# Tuning a minibinder against a PqqD family chaperone

The target was a bacterial PqqD family chaperone involved in lasso peptide biosynthesis. Its binding site was built mostly from strands, with an exposed backbone edge and a hydrophobic patch beside a helix.

Target sequence: MTRKLAIYQASNVVAVKDQVSSDLEGESVILHLKSGTYYGLNDVGASIWNLIQEPKKVSELREAILEEYEVEPEQCEREILELLQQLAAKELIEVKNEAVV

Starting minibinder, 93 residues: SNNKNKPPFDESTAVDLAEFFWRLVRSLENTTDVEKQKKLLFLIALFYLKLKQEAGKIDPKMLEKIRKKLKEVKEKYKDVDPEIMKLIEEVLQ

Here is the predicted structure of the unmutated complex.
Amino acid sequence: MTRKLAIYQASNVVAVKDQVSSDLEGESVILHLKSGTYYGLNDVGASIWNLIQEPKKVSELREAILEEYEVEPEQCEREILELLQQLAAKELIEVKNEAVV
Amino acid sequence: SNNKNKPPFDESTAVDLAEFFWRLVRSLENTTDVEKQKKLLFLIALFYLKLKQEAGKIDPKMLEKIRKKLKEVKEKYKDVDPEIMKLIEEVLQ
């Protein structure tokens, strides 16, 4: 029960290259090429997915989603982190953390 | 925004594969961007291959409709990318 990846506001996330994805009327479908498994994303998930085709900080994702959608900030942060955990668990993103002293 | 009953992220069942196939075809038919057409055609071919692997879980009449549609797609978009057309022909076998 302790396999959560450490993802913070300052973490950088980016979609892996070993996938093909497309927009479907504001949602997304993703095919993970190595596993042959496909995944669907709703409209908010697709917006996040589109943003992380280039490296982004989690805080940048939060700001972008809050500007685009009328959602409560703390719920938004929780749902973004939950989505990123799911994507990482399926090896669809890479997460890079800064070294902290 | 339209928040449906869909979760934000979902690993889909065989039934969901058929629905995504039709949505991919619709998206393909609504774009003139050749690079998007290539990505959609590639996804459509691979989704059909996955549907065949799970054929025992899918209504045979639905699978036959999907197969017929893929043949139509192959003909309509045959000039987009020869390697993708080769893939589509292989998955149709």

In the starting design, a short binder strand ran alongside target Y39 and G40, while the binder's first two helices covered target V20, L24, V29, L31 and Y38. Nothing here was measured experimentally: all structures and binding effects were computational predictions. Every mutation was made in the binder, on top of the current lead, meaning the best design up to that point.

1. F9V shrank a residue on the binder's strand whose ring lay against target Y39, L41, L83, Q86, L87, K90 and L92. Predicted affinity stayed about the same, and the starting design remained the current lead. Valine still reached target Y39, L41 and L87, suggesting that a smaller hydrophobic side chain could cover enough of this patch.

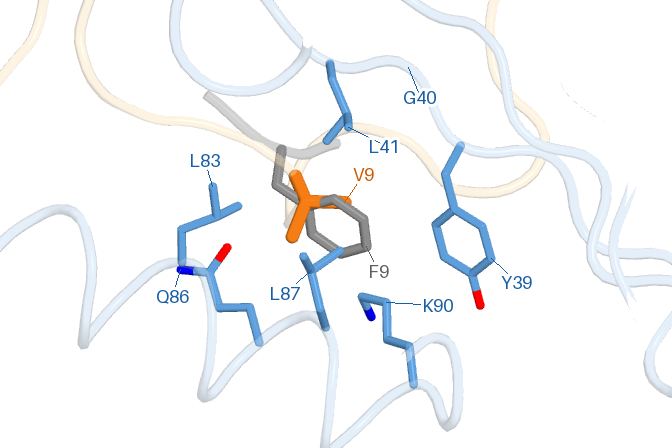
F9V is shown near target Y39, L41, L83 and L87, with the old side chain gray, the new one orange and target residues blue. In every panel, a dashed line is a polar contact in that particular model; some don't hold up in repeat predictions, and the text doesn't count them.

2. L43R put a charge on the binder's second helix, where leucine had rested on target V20, S21 and S22. The computed verdict was reduced binding, and the mutation was dropped. The variant could not be placed reliably on the target. Arginine is long and costly to bury, so it was probably a poor match for this close, uncharged contact.

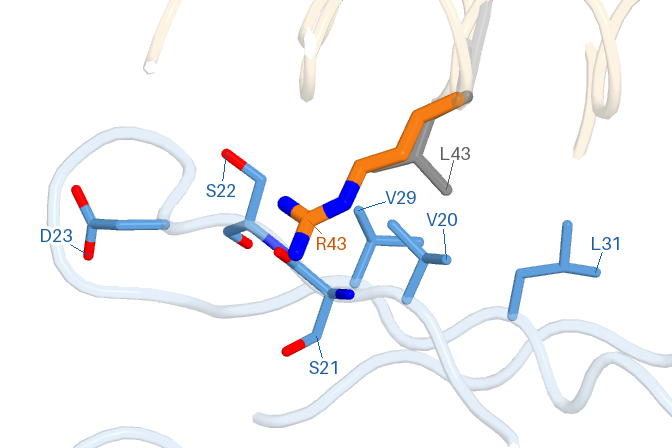
L43R is overlaid on the earlier design's pose, near target V20, S21, S22 and L31.

3. F20Y and R23D changed the first helix. Binder F20 had touched target L24 and V29, while binder R23 lay against target L24, hydrogen-bonded to its backbone and formed a salt bridge with target E27. In simulations, the variant was predicted to bind less favorably than the current lead, and no dependable pose emerged. Aspartate may have been repelled by target E27, or tyrosine may have buried an unsatisfied hydroxyl, but the two effects could not be separated.

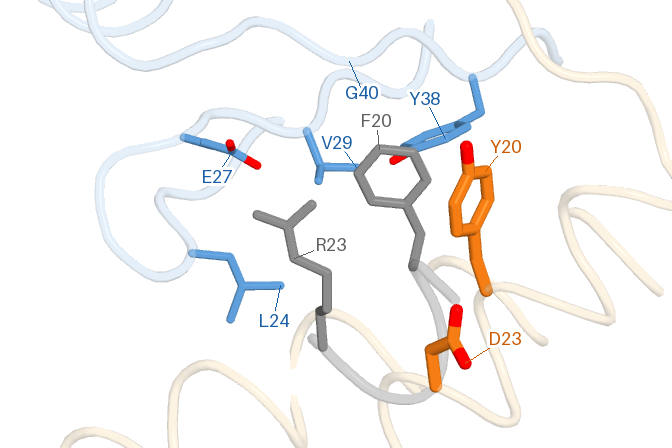
F20Y and R23D appear with target L24, E27, V29 and Y38.

4. D16A and L17V altered neighbors on the first helix, where D16 had no stable target partner and L17 leaned on target Y38. The pair neither helped nor hurt predicted binding appreciably and was not kept. Alanine grazed target Y38, while valine maintained the packing and added a hydrogen bond to that tyrosine through its own backbone. This edge of the interface seemed to tolerate smaller side chains.

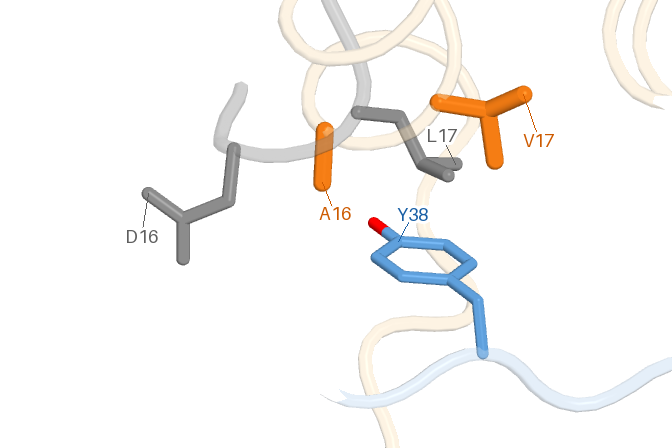
L17V and D16A are shown beside target Y38.

5. E11N and F47D changed the strand and second helix. Binder E11 had touched target Y39 and formed a salt bridge with target K90, while binder F47 covered target V29 and Y38. Put simply, the binder was predicted to stick about as before, so the current lead stood. The pose shifted, leaving N11 just brushing target G40. The backbones of binder D47 and L43 now hydrogen-bonded to target Y38, and binder K50 to the backbone of target G36, perhaps offsetting the lost contacts.

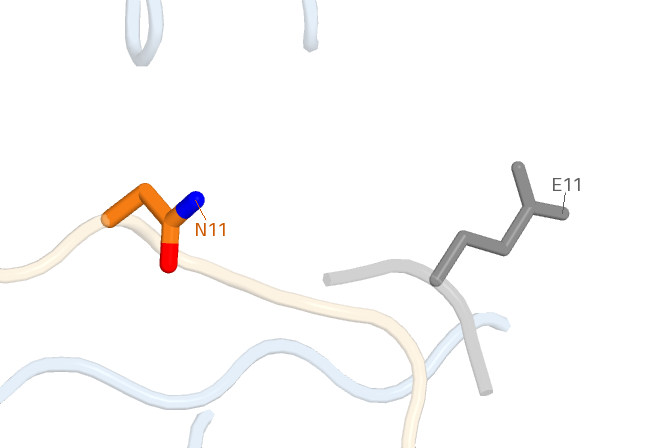
E11N is shown with the old binder overlaid on the new pose and no target residue close enough to draw.

6. F9G removed the strand's ring from the patch around target L41 and L87, and R23M replaced the first-helix arginine that met target L24 and E27. Predicted affinity went down, and the design was set aside without a trustworthy pose. Unlike valine, glycine would leave the patch empty and loosen the strand, while methionine cannot form a salt bridge. Either could have contributed.

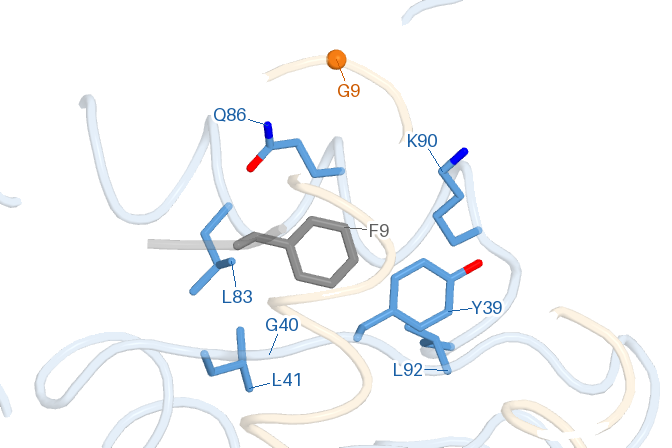
F9G is overlaid on the earlier design's pose, among target Y39, L41, L83 and L92.

7. S1N changed the binder's first residue, which had only skimmed target D43. The verdict was essentially unchanged predicted binding, and serine stayed. Asparagine found no lasting contact, consistent with a loose terminus that contributed little.

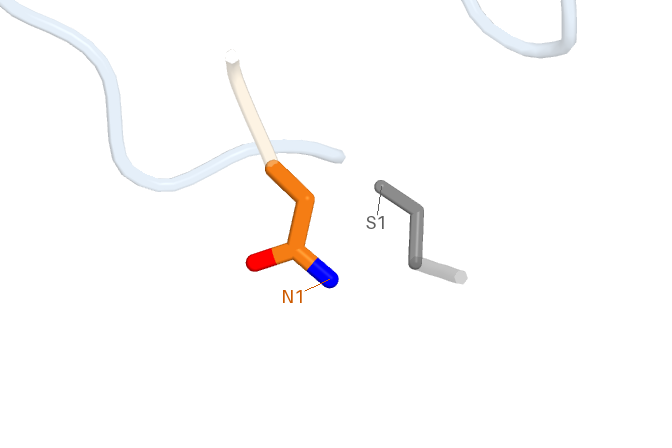
S1N is shown with the old binder superimposed on the new pose and no target residue within drawing range.

8. L46R replaced a second-helix leucine that sat against target L31. In simulations, this variant was predicted to bind far more favorably than the current lead, and it became the new lead. Arginine preserved the contact with target L31. Elsewhere, binder K39 reached target V20 and the backbones of binder L43 and F47 hydrogen-bonded to target Y38, although binder L17 lost target Y38 and binder L43 lost target S21. Arginine can pack with its hydrocarbon stem while leaving its charge in water, and it may have helped the helix settle differently. Its own contacts did not explain the size of the gain.

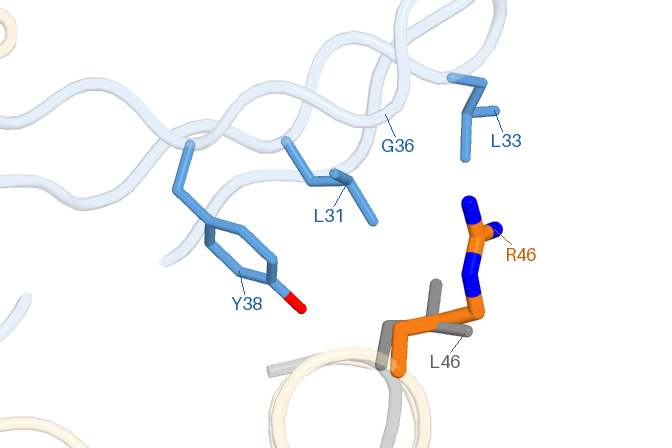
L46R appears with target L31, L33, G36 and Y38.

9. L40F enlarged a second-helix residue that rested on target S22. The mutation hurt predicted binding badly and was discarded. Phenylalanine still touched target S22, but binder L24 lost target L24, and binder K36 lost its salt bridge to target D23. A new salt bridge from binder R23 to target E25 and packing of binder L43 against target Y38 evidently did not compensate. The rigid ring may have been too bulky to let its neighbors sit properly.

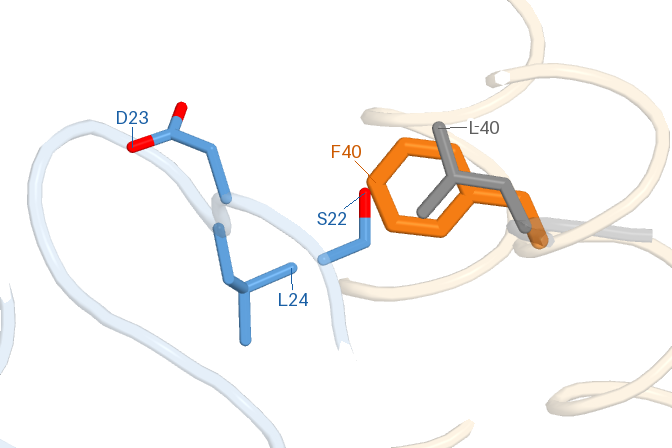
L40F is shown beside target S22, D23 and L24.

10. L24I and L40A changed a leucine on each of the contacting helices, the former touching target L24 and the latter target S22. Put simply, the binder was expected to stick far less tightly, and neither mutation was kept. Isoleucine reached target L24 and V29, but alanine hardly met target S22, and binder L43 lost its backbone hydrogen bond to target Y38. Together with L40F, this suggested that position 40 needed something leucine-sized, though isoleucine, which is less comfortable in helices, could have shared the blame.

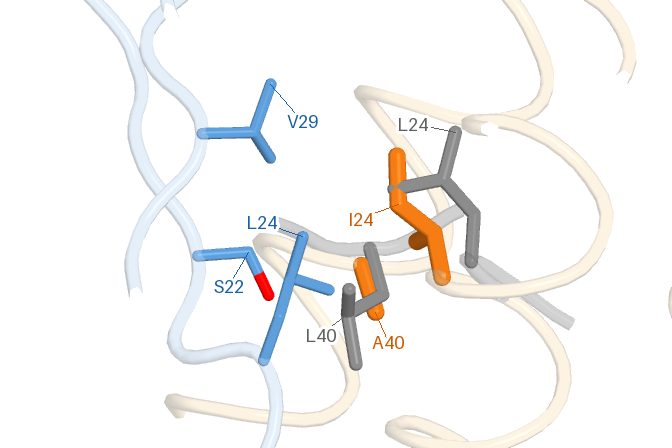
L24I and L40A appear with target S22, L24 and V29.

11. D10E lengthened a strand residue that made only glancing contact with target G40 in the current lead. Predicted affinity stayed roughly level, so the lead did not change. E10 formed a backbone-to-backbone hydrogen bond with target G40, and binder L17 regained target Y38. Meanwhile, binder K36 lost its salt bridge to target D23 and binder L40 left target S22, so gains and losses may have canceled.

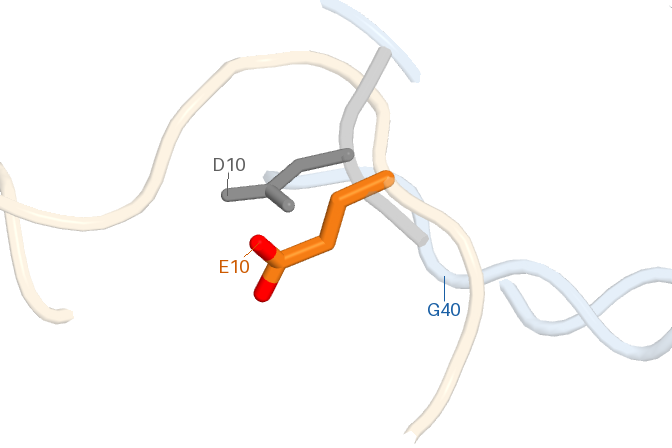
D10E is shown next to target G40.

12. D10E was paired with L24M, changing both the strand residue near target G40 and the first-helix leucine that touched target L24. The computed verdict was improved binding, and both mutations entered the current lead. E10 again paired with the backbone of target G40, while methionine spanned target L24 and V29. Binder S12 also gained a hydrogen bond to the backbone of target Y38. Because D10E alone had been neutral, the gain probably came from methionine's flexible reach across this hydrophobic surface, alone or in concert with E10.

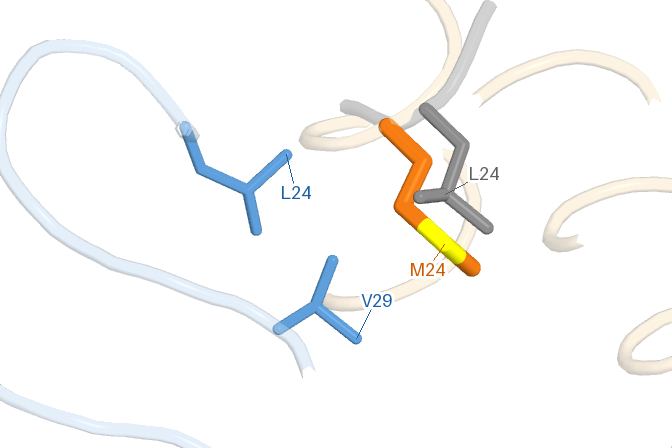
L24M appears with target L24 and V29.

13. S12L and F47A changed the loop after the strand and the second helix, at residues that both touched and hydrogen-bonded to target Y38. The modelled variant bound more favorably than the current lead and replaced it. Leucine gave up serine's side-chain hydrogen bond but kept the backbone pairing and lay against both target Y38 and Y39. Alanine preserved the contacts of F47, and binder K50 gained a hydrogen bond to the backbone of target G36. Extra hydrophobic cover and reduced crowding around target Y38 were both plausible causes, but neither mutation was tested alone.

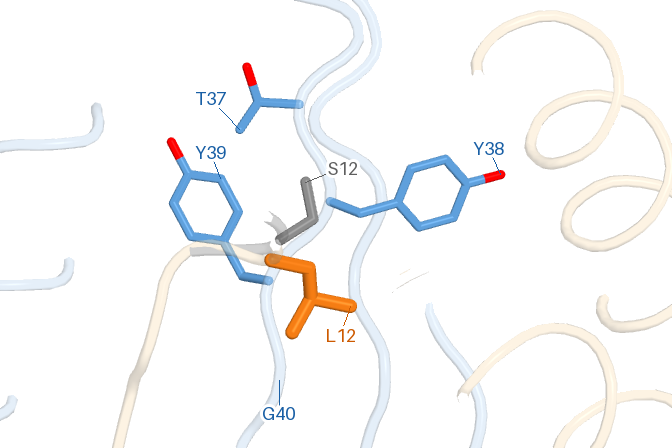
S12L is shown alongside target T37, Y38, Y39 and G40.

14. P8T replaced a loop proline whose backbone paired with target N42, and M24F replaced the methionine lying over target L24 and V29. Together they neither helped nor hurt computed binding to any clear degree, and were left behind. Threonine added hydrogen bonds to target N42, and phenylalanine extended to target Y38. However, the salt bridges from binder K6 to target E27 and binder K36 to target D23 disappeared, possibly balancing those gains.

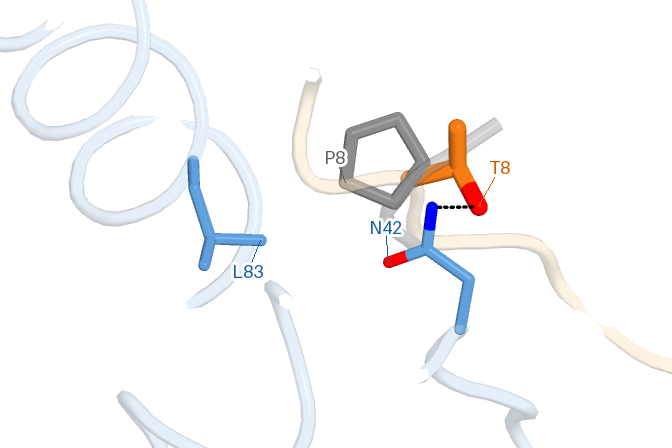
P8T appears with target N42 and L83.

15. E11S shortened the strand glutamate that touched target T37 and Y39 and paired with target K90, while P82A changed a fourth-helix residue with no regular target contact. Put simply, the design was predicted to stick much as before, and it was not adopted. Serine retained only target Y39, and A82 stayed out of the interface. As with E11N, the salt bridge appeared dispensable.

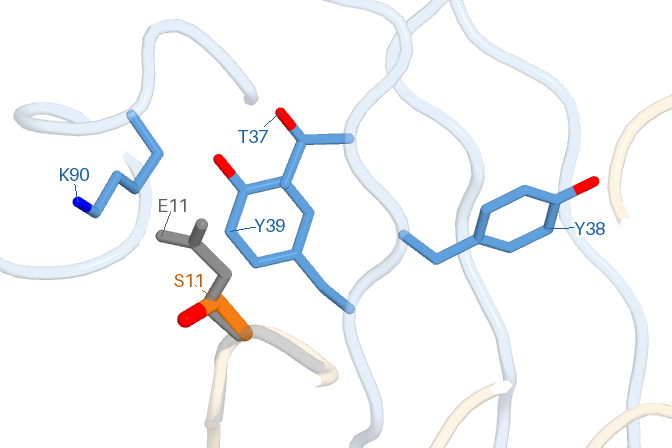
E11S is shown with target T37, Y38, Y39 and K90.

16. S27A changed a first-helix residue that lightly brushed target D23 and L24, and K65R changed a third-helix residue with no persistent target partner. Predicted affinity was about the same, leaving the current lead in place. Alanine made the same faint contacts and arginine gained none, so both positions probably mattered little to the interface.

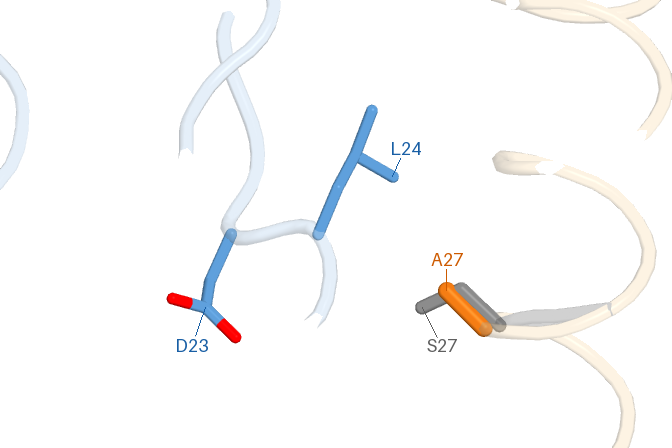
S27A appears beside target D23 and L24.

17. E11A trimmed the strand residue that met target T37, Y39 and K90, while A47I enlarged the second-helix residue against target Y38. The verdict was reduced predicted binding, and both were dropped. A11 kept only target Y39, I47 retained alanine's contacts, and binder K36 lost its salt bridge to target D23. Since serine had shed the same contacts at position 11 without penalty, isoleucine was a reasonable suspect. Phenylalanine had fitted at 47 earlier, which pointed to branching more than size, but the cause was not isolated.

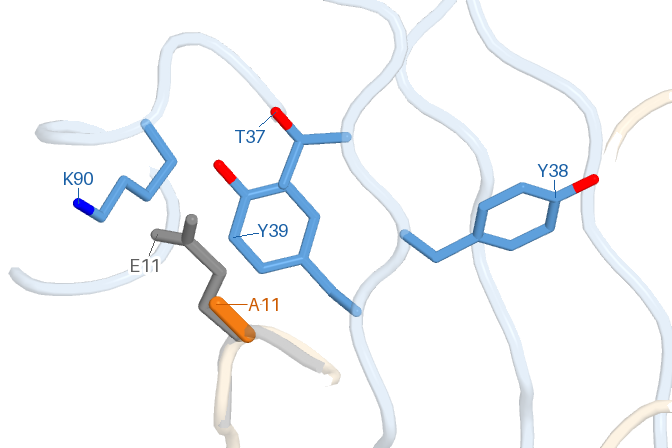
E11A is shown near target T37, Y38, Y39 and K90.

The best design overall was design 13, which carried D10E, S12L, L24M, L46R and F47A and was predicted to bind far better than the starting design.

Final sequence: SNNKNKPPFEELTAVDLAEFFWRMVRSLENTTDVEKQKKLLFLIARAYLKLKQEAGKIDPKMLEKIRKKLKEVKEKYKDVDPEIMKLIEEVLQ

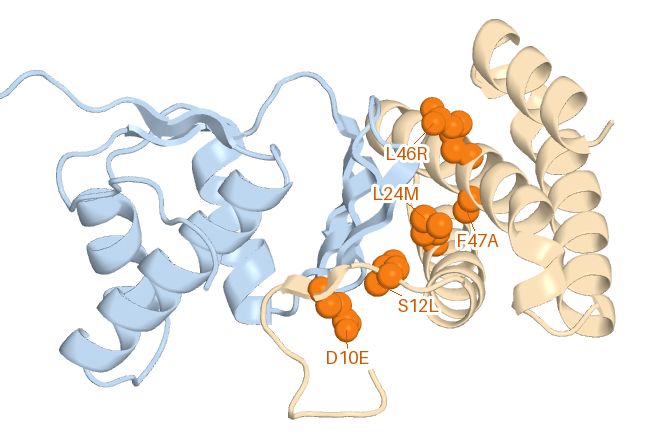
The whole final complex is shown with the target pale blue, the binder pale orange and the side chains that differ from the start as orange spheres.

For this target, the predictions favored a binder that paired its backbone with the exposed strand edge and covered the neighboring hydrophobic surface. Binder positions 8, 10 and 12 supplied the backbone hydrogen bonds to target N42, G40 and Y38. Binder position 9 suited a hydrophobic side chain, either phenylalanine or valine, while the charge at 11 appeared optional. On the binder's first helix, the favored arrangement put F20 and a flexible M24 over target L24 and V29, with R23 and R26 facing target E27 and E25.

On the binder's second helix, the predictions favored leucines at 40 and 43 and, most clearly, arginine at 46 against target L31. Leucine at binder position 12 and alanine at 47 were favored as a pair around target Y38. The clearest things to avoid in the binder were arginine at 43 and phenylalanine at 40. Designs that replaced R23, or carried glycine at 9, alanine at 40 or isoleucine at 47, also had weaker predicted binding, although each included a second mutation that may have contributed.